The target is aegerolysin Aa-Pri1 from Cyclocybe aegerita: AYAQWVIIILHNVGSSPFKIANLGLSWGKLYADGNKDKEVYPSDYNGKTVGPDEKIQINSCGRENASSGTEGSFDIVDPNDGNKTIRHFYWECPWGSKRNTWTPSGSNTKWMVEWSGQNLDSGALGTITVDVLRKGN

The starting design is an 85-residue minibinder: SHHLSEQSVPDIADILLIKGLSESDAVKFGKLQEKVVRRQRRGETGGAARRAKAEVRRAARALQKRFANSKEAQAALAMALRSVQ

Folding the sequences together gives this model.
Amino acid sequence: AYAQWVIIILHNVGSSPFKIANLGLSWGKLYADGNKDKEVYPSDYNGKTVGPDEKIQINSCGRENASSGTEGSFDIVDPNDGNKTIRHFYWECPWGSKRNTWTPSGSNTKWMVEWSGQNLDSGALGTITVDVLRKGN
Amino acid sequence: SHHLSEQSVPDIADILLIKGLSESDAVKFGKLQEKVVRRQRRGETGGAARRAKAEVRRAARALQKRFANSKEAQAALAMALRSVQ
Repeated sequence: AYAQWVIIILHNVGSSPFKIANLGLSWGKLYADGNKDKEVYPSDYNGKTVGPDEKIQINSCGRENASSGTEGSFDIVDPNDGNKTIRHFYWECPWGSKRNTWTPSGSNTKWMVEWSGQNLDSGALGTITVDVLRKGN
Repeated sequence: SHHLSEQSVPDIADILLIKGLSESDAVKFGKLQEKVVRRQRRGETGGAARRAKAEVRRAARALQKRFANSKEAQAALAMALRSVQ
């Protein structure tokens, strides 16, 4: 039913908030934590602030009964610096036995960002943890 | 599934230098990180790649002890440790 999926856990390990911006999908849907049958929407995430030690989980999968994976992107931005981009994240978990994509891009010298957990072979893209830290505190 | 980003090299250096790490020690740690980044870029997964990661882990844990009183240094070093598992 939902073999193509990704779970992105954004974790603020620092003392300064960041914000989710420009979340969108070209394929698939977003779903509520723990329930792939409950669709949610980019507007449920765009504009949300992730404060110190907080986590937010973005979940996406293909649509049921369709030859569909999931493909999308979003930014994390600095609300205390004119919403400047911290990082941009692109993903694709294609339908079929094709390789997955996870492509963080951009840079911001005030922020350190690391990620882990991605499966870049076939199958589900998996659960990706993204740690976000504003430097200088 | 683990990845140490190239950008983490200057990021961790910036944090630790502000917290009082010497320039020579920051360069030393940065070189260990760079070894891991280079092997990742080449797709290496064998013993040499594992040993390079182990060197970063040992150095990062030692720095965590040295900077035990800095939440920021602790967080940055923990991020590196997760990336080189």

The site spans several target strands and their loops, where hydrophobic Val13, Met112 and Leu133 sit alongside charged Asp53, Glu114, Asp131 and Lys135. The binder meets them with its N-terminal loop and helices 1 and 4. All structures and binding effects here are computed, not measured at the bench.

With S1Y+S8W+A76V, the binder is predicted to grip the target worse than the starting design, which remains the running best. In helix 1, Trp8 trades serine's hydrogen bond to target Glu114 for packing and a bond to the target's Val113 backbone. Tyr1 loses a backbone bond to target Gly117, and position 76 moves from target Met112 to Leu133. The pose shifts, perhaps to make room for the extra bulk, and binder Ser5 also lets go of Glu114.

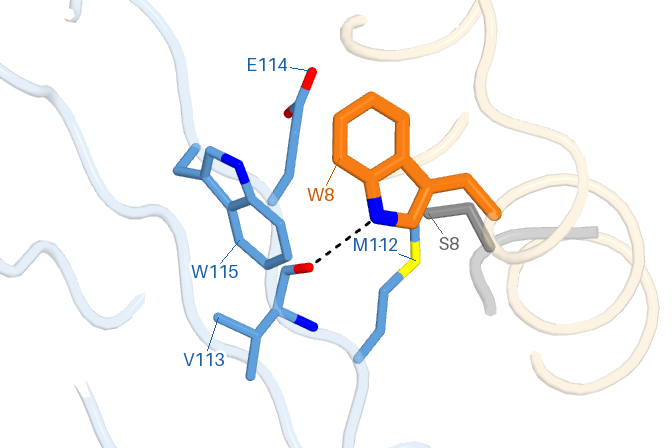
S8W beside target Met112, Val113, Glu114 and Trp115, with the old side chain gray, the new one orange and target residues blue. Throughout, dashed lines are the polar contacts of just the one model drawn; only those that persist from model to model count as bonds in the text.

The R41Q mutant is modeled to engage the target more strongly than the running best, and takes its place. Neither side chain at this helix 2 position keeps contact with the target, so the effect is probably indirect. Some N-terminal contacts go, while binder Asp14, Ile18 and Lys71 settle against target Lys135, Asn137 and Gly14, respectively.

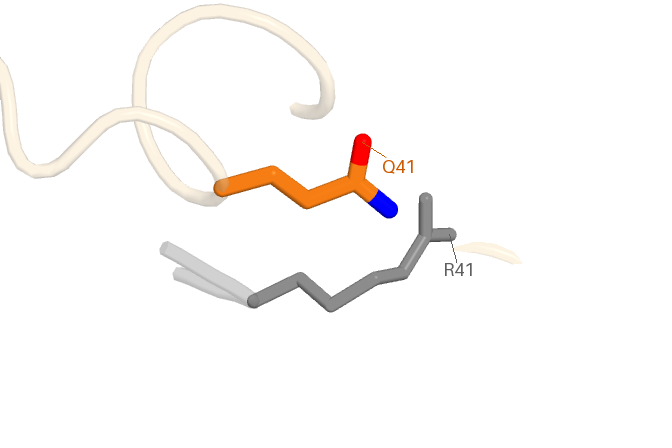
R41Q, with no target residue near enough to draw.

The modeled complex suggests that I15L+A80V loosens binding, so it is dropped. Binder Ile15 rests against target Leu133 and Lys135, but leucine only grazes them, and Val80 hardly reaches target Met112. Leucine is as hydrophobic as isoleucine but branches differently, so shape may matter here, though either mutation could be responsible.

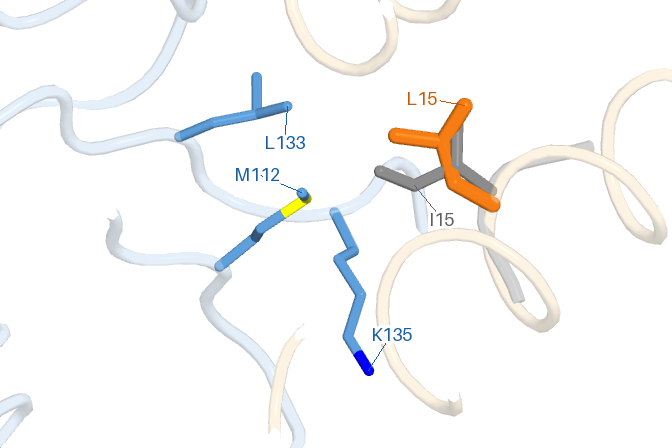
I15L beside target Met112, Leu133 and Lys135.

Per the model, S8H+D14W+A76W probably lowers affinity sharply, and it is discarded. No reliable pose emerges, so only the old contacts offer clues. The mutant removes the serine bonded to target Glu114 and an aspartate paired with target Lys135, and tryptophan may be too large for Ala76's place on helix 4.

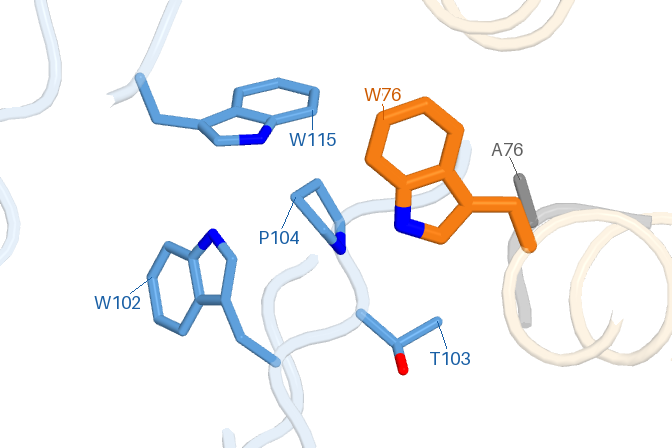
A76W, with the old binder overlaid on the new pose, near target Trp102, Thr103, Pro104 and Trp115.

The predicted grip of the S5Y+D14E+I18Q mutant loosens, leaving the running best in place. In the binder's loop, Tyr5 swaps a hydrogen bond to target Glu114 for bonds to Trp115 and Gln118. Glu14 preserves the salt bridge to target Lys135, but Gln18 only brushes target Gly136, where isoleucine leaned on Asn137. The new polar contacts apparently do not repay the losses.

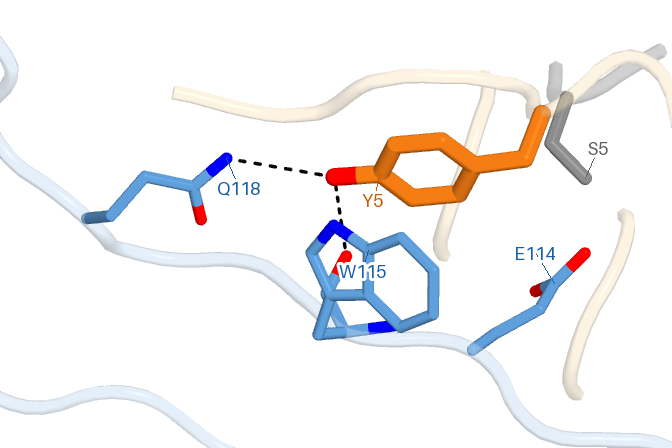
S5Y beside target Glu114, Trp115 and Gln118.

Binding-wise, P10K+Q33M+F67L+A78R is a predicted improvement, and all four mutations carry forward. None of these positions holds on to the target, before or after. Binder Glu72 gains a hydrogen bond to target Ser15 while binder Ser5 loses its bond to Glu114, a trade that does not clearly explain the gain.

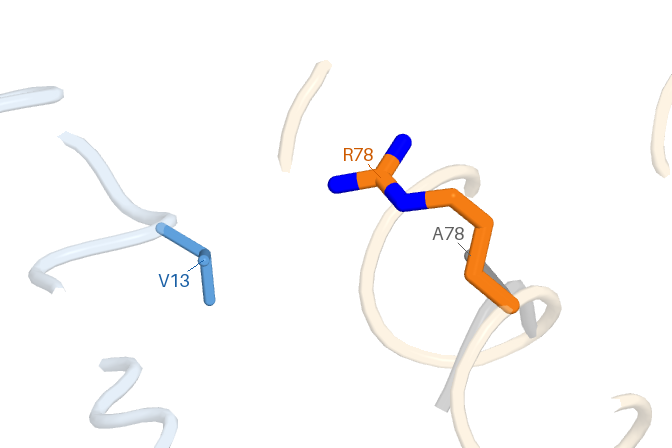
A78R near target Val13.

With D14E+I18E+K71R, the binder is expected to grip far worse and cannot be placed with confidence, so the running best stands. There, binder Lys71 forms a salt bridge with target Asp53 and bonds to the Gly14 backbone, a fit that arginine's broader tip may not match. Glu18 also puts a charge where isoleucine offered target Lys135 a nonpolar surface.

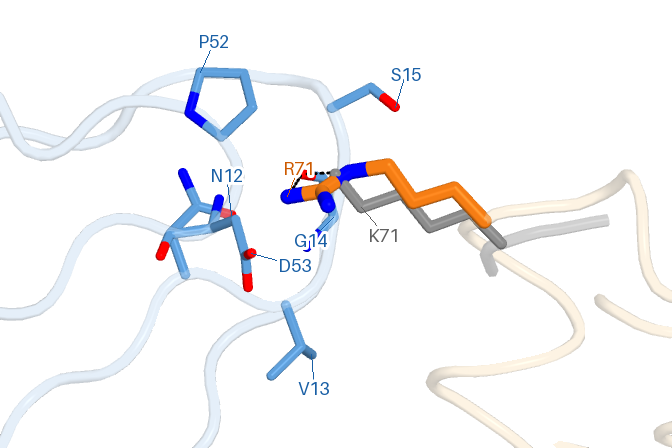
K71R among target residues including Gly14, Ser15, Pro52 and Asp53.

The S1Y+I15Q+I18Q+R82K mutant is computed to engage the target far less strongly than the running best, and is set aside. Its pose is uncertain. Binder Ile15 had covered target Met112, Leu133 and Lys135, with Ile18 also against Lys135, so polar glutamines plausibly spoil a hydrophobic face. Binder Arg82, the partner of target Asp131, changes too and may share the blame.

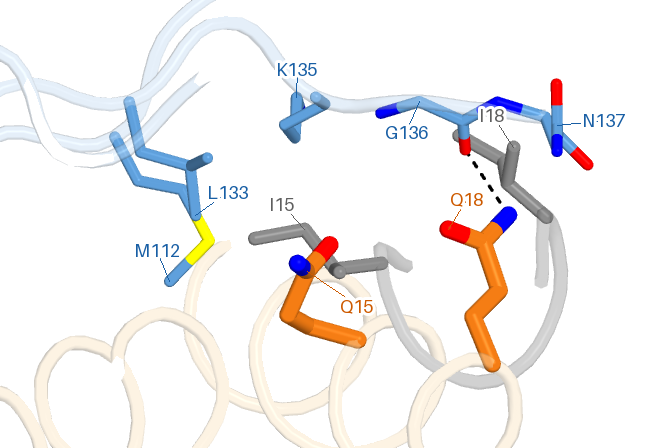
I15Q and I18Q beside target Met112, Leu133, Lys135, Gly136 and Asn137.

Modeling suggests that K71R+E72M+A76W+M79H greatly loosens binding, and it is not kept. This rewrite of helix 4 yields no dependable pose. Binder Met79 had stretched across target Met112, Glu114, Asp131 and Leu133, which a stiffer, more polar histidine may struggle to do. Met72, meanwhile, lacks the carboxylate that bonded to target Ser15.

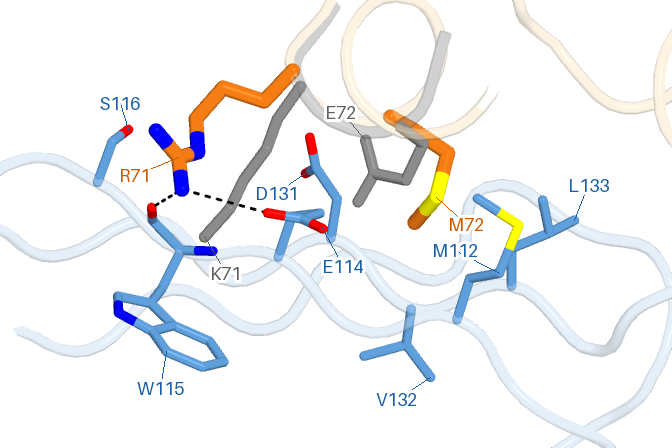
E72M and K71R, with the old binder overlaid on the new pose, near target residues including Met112, Glu114, Asp131 and Leu133.

Per the model, V9A+Q40R probably leaves affinity about the same, so the running best stays. These positions, in helices 1 and 2, make no lasting target contact in either form. Binder His3 picks up hydrogen bonds to target Glu114 and Trp115, with no evident benefit.

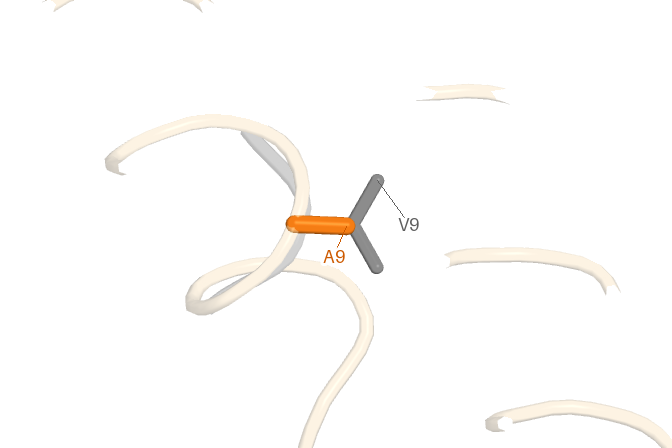
V9A, with no target residue within drawing range.

The computed grip of I15L+L32M+R78A loosens a great deal, and the mutant is rejected. Binder Leu15 still meets target Leu133 and Lys135 but loses Met112, and binder Asp11 and Asp14 stop packing against Lys135. Positions 32 and 78 have no steady hold on the target. Suspicion again falls on leucine's shape, although undoing A78R could matter as well.

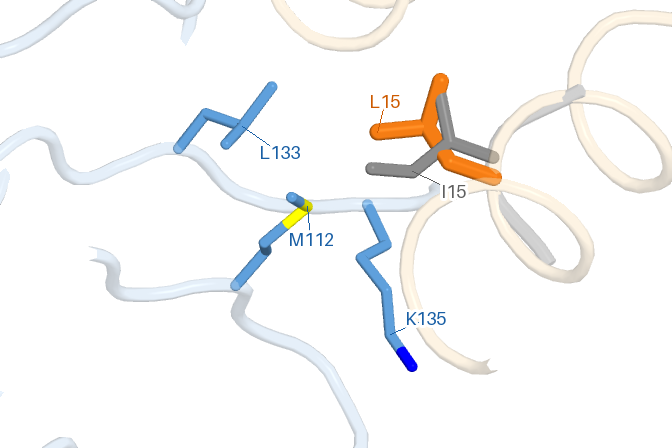
I15L with target Met112, Leu133 and Lys135.

Binding-wise, the D11F mutant is predicted to be severely impaired, and it goes no further. Here one mutation accounts for the result. In helix 1, Asp11 lies against target Met112 and forms a salt bridge with Lys135. Phenylalanine might seem a good neighbor for methionine, but no convincing pose survives, presumably because the charge is gone, the ring is too big, or both.

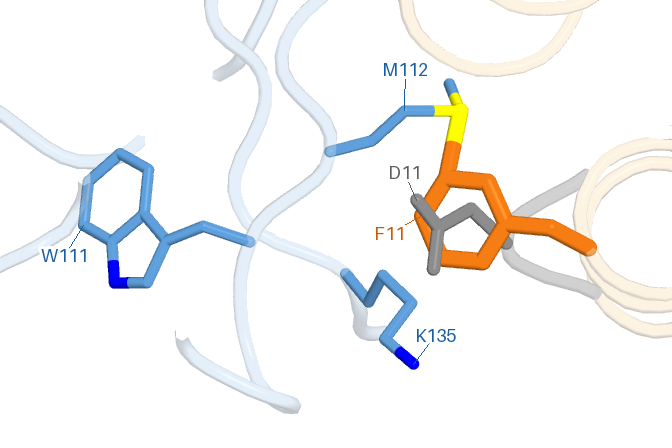
D11F beside target Trp111, Met112 and Lys135.

With K19A+A68P, the binder is predicted to grip better and becomes the running best. Neither new residue has a stable target contact, so the contacts give little explanation. Removing binder Lys19, which skimmed target Lys135, may ease repulsion between positive charges, and Pro68 may stiffen the loop before helix 4.

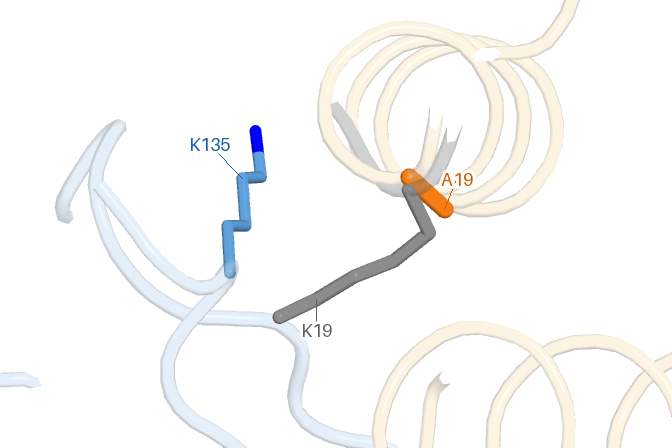
K19A near target Lys135.

The H2Q+D11Q+D14E+A75Y mutant is modeled to engage the target much less strongly than the running best, and is dropped. Tyr75 adds a hydrogen bond to target Asp131, and Gln2 adds one to the target's Trp115 backbone. But neutral Gln11 loses the salt bridge to target Lys135, while binder Ser8, Ile12 and Ile15 lose their holds on Glu114, Met112 and Leu133, respectively. Together with D11F, this suggests that the charge at position 11 matters.

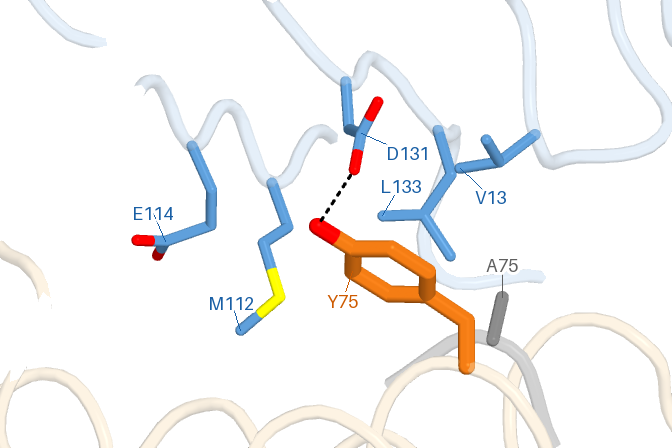
A75Y among target Val13, Met112, Glu114, Asp131 and Leu133.

The modeled complex suggests that A13V+E34L+Q40H tightens binding, and these mutations are kept. None has a steady target contact. Binder Leu4 now lies against target Glu114, and binder Glu72 bonds to the target's Ser15 backbone, but helix 4 loses some packing with Leu133. The gain may come from within the binder's fold; the contacts do not settle it.

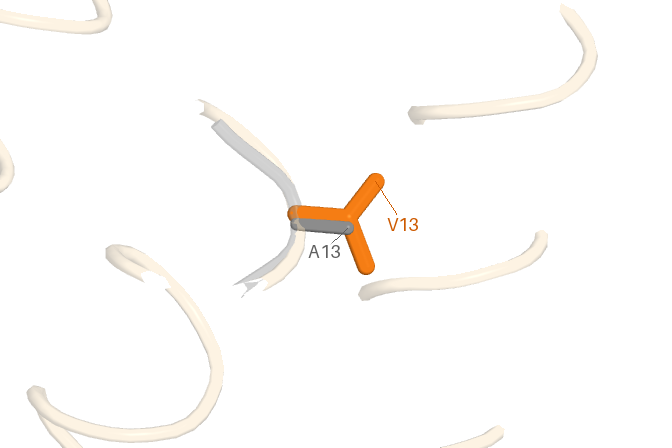
A13V in the binder, with no target residue close enough to show.

That mutant is the overall best. It carries P10K+A13V+K19A+Q33M+E34L+Q40H+R41Q+F67L+A68P+A78R and is predicted to bind far better than the start, with a confidently modeled interface.

Its sequence is: SHHLSEQSVKDIVDILLIAGLSESDAVKFGKLMLKVVRRHQRGETGGAARRAKAEVRRAARALQKRLPNSKEAQAALRMALRSVQ

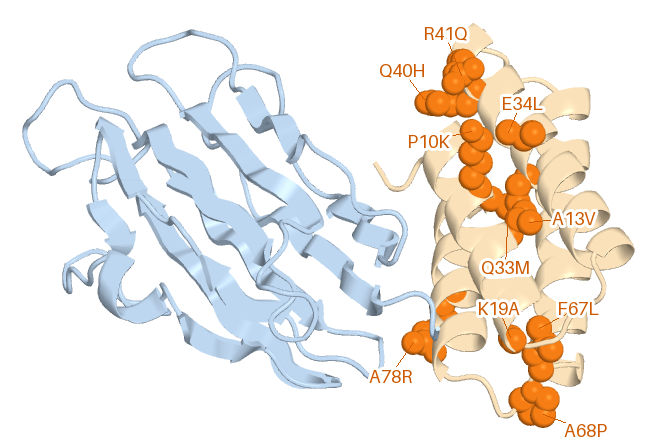
The whole final complex, with the target pale blue, the binder pale orange and side chains that differ from the start as orange spheres.

For this target, the predictions favor a hydrophobic center flanked by matched charges. On binder helix 1, that means Ile12 and Ile15 over target Met112, with Ile15 reaching Leu133, and Ile18 along the target loop from Lys135 to Asn137. Acidic Asp11 and Asp14 pair with target Lys135, and small, polar Ser8 bonds to target Glu114. On helix 4, small Ala75 meets target Val13 and flexible Met79 covers target Met112, while Lys71, Glu72 and Arg82 partner target Asp53, Ser15 and Asp131, respectively. Among these binder positions, only Asp11 is tested alone, so the other preferences are less certain.

The predictions disfavor mutants that remove that charge, replace Ile15, make Ile18 polar or add bulk at binder positions 8, 75 and 76, and extra N-terminal hydrogen bonds do not rescue them. They favor keeping the contact residues intact and tuning the positions around and behind them.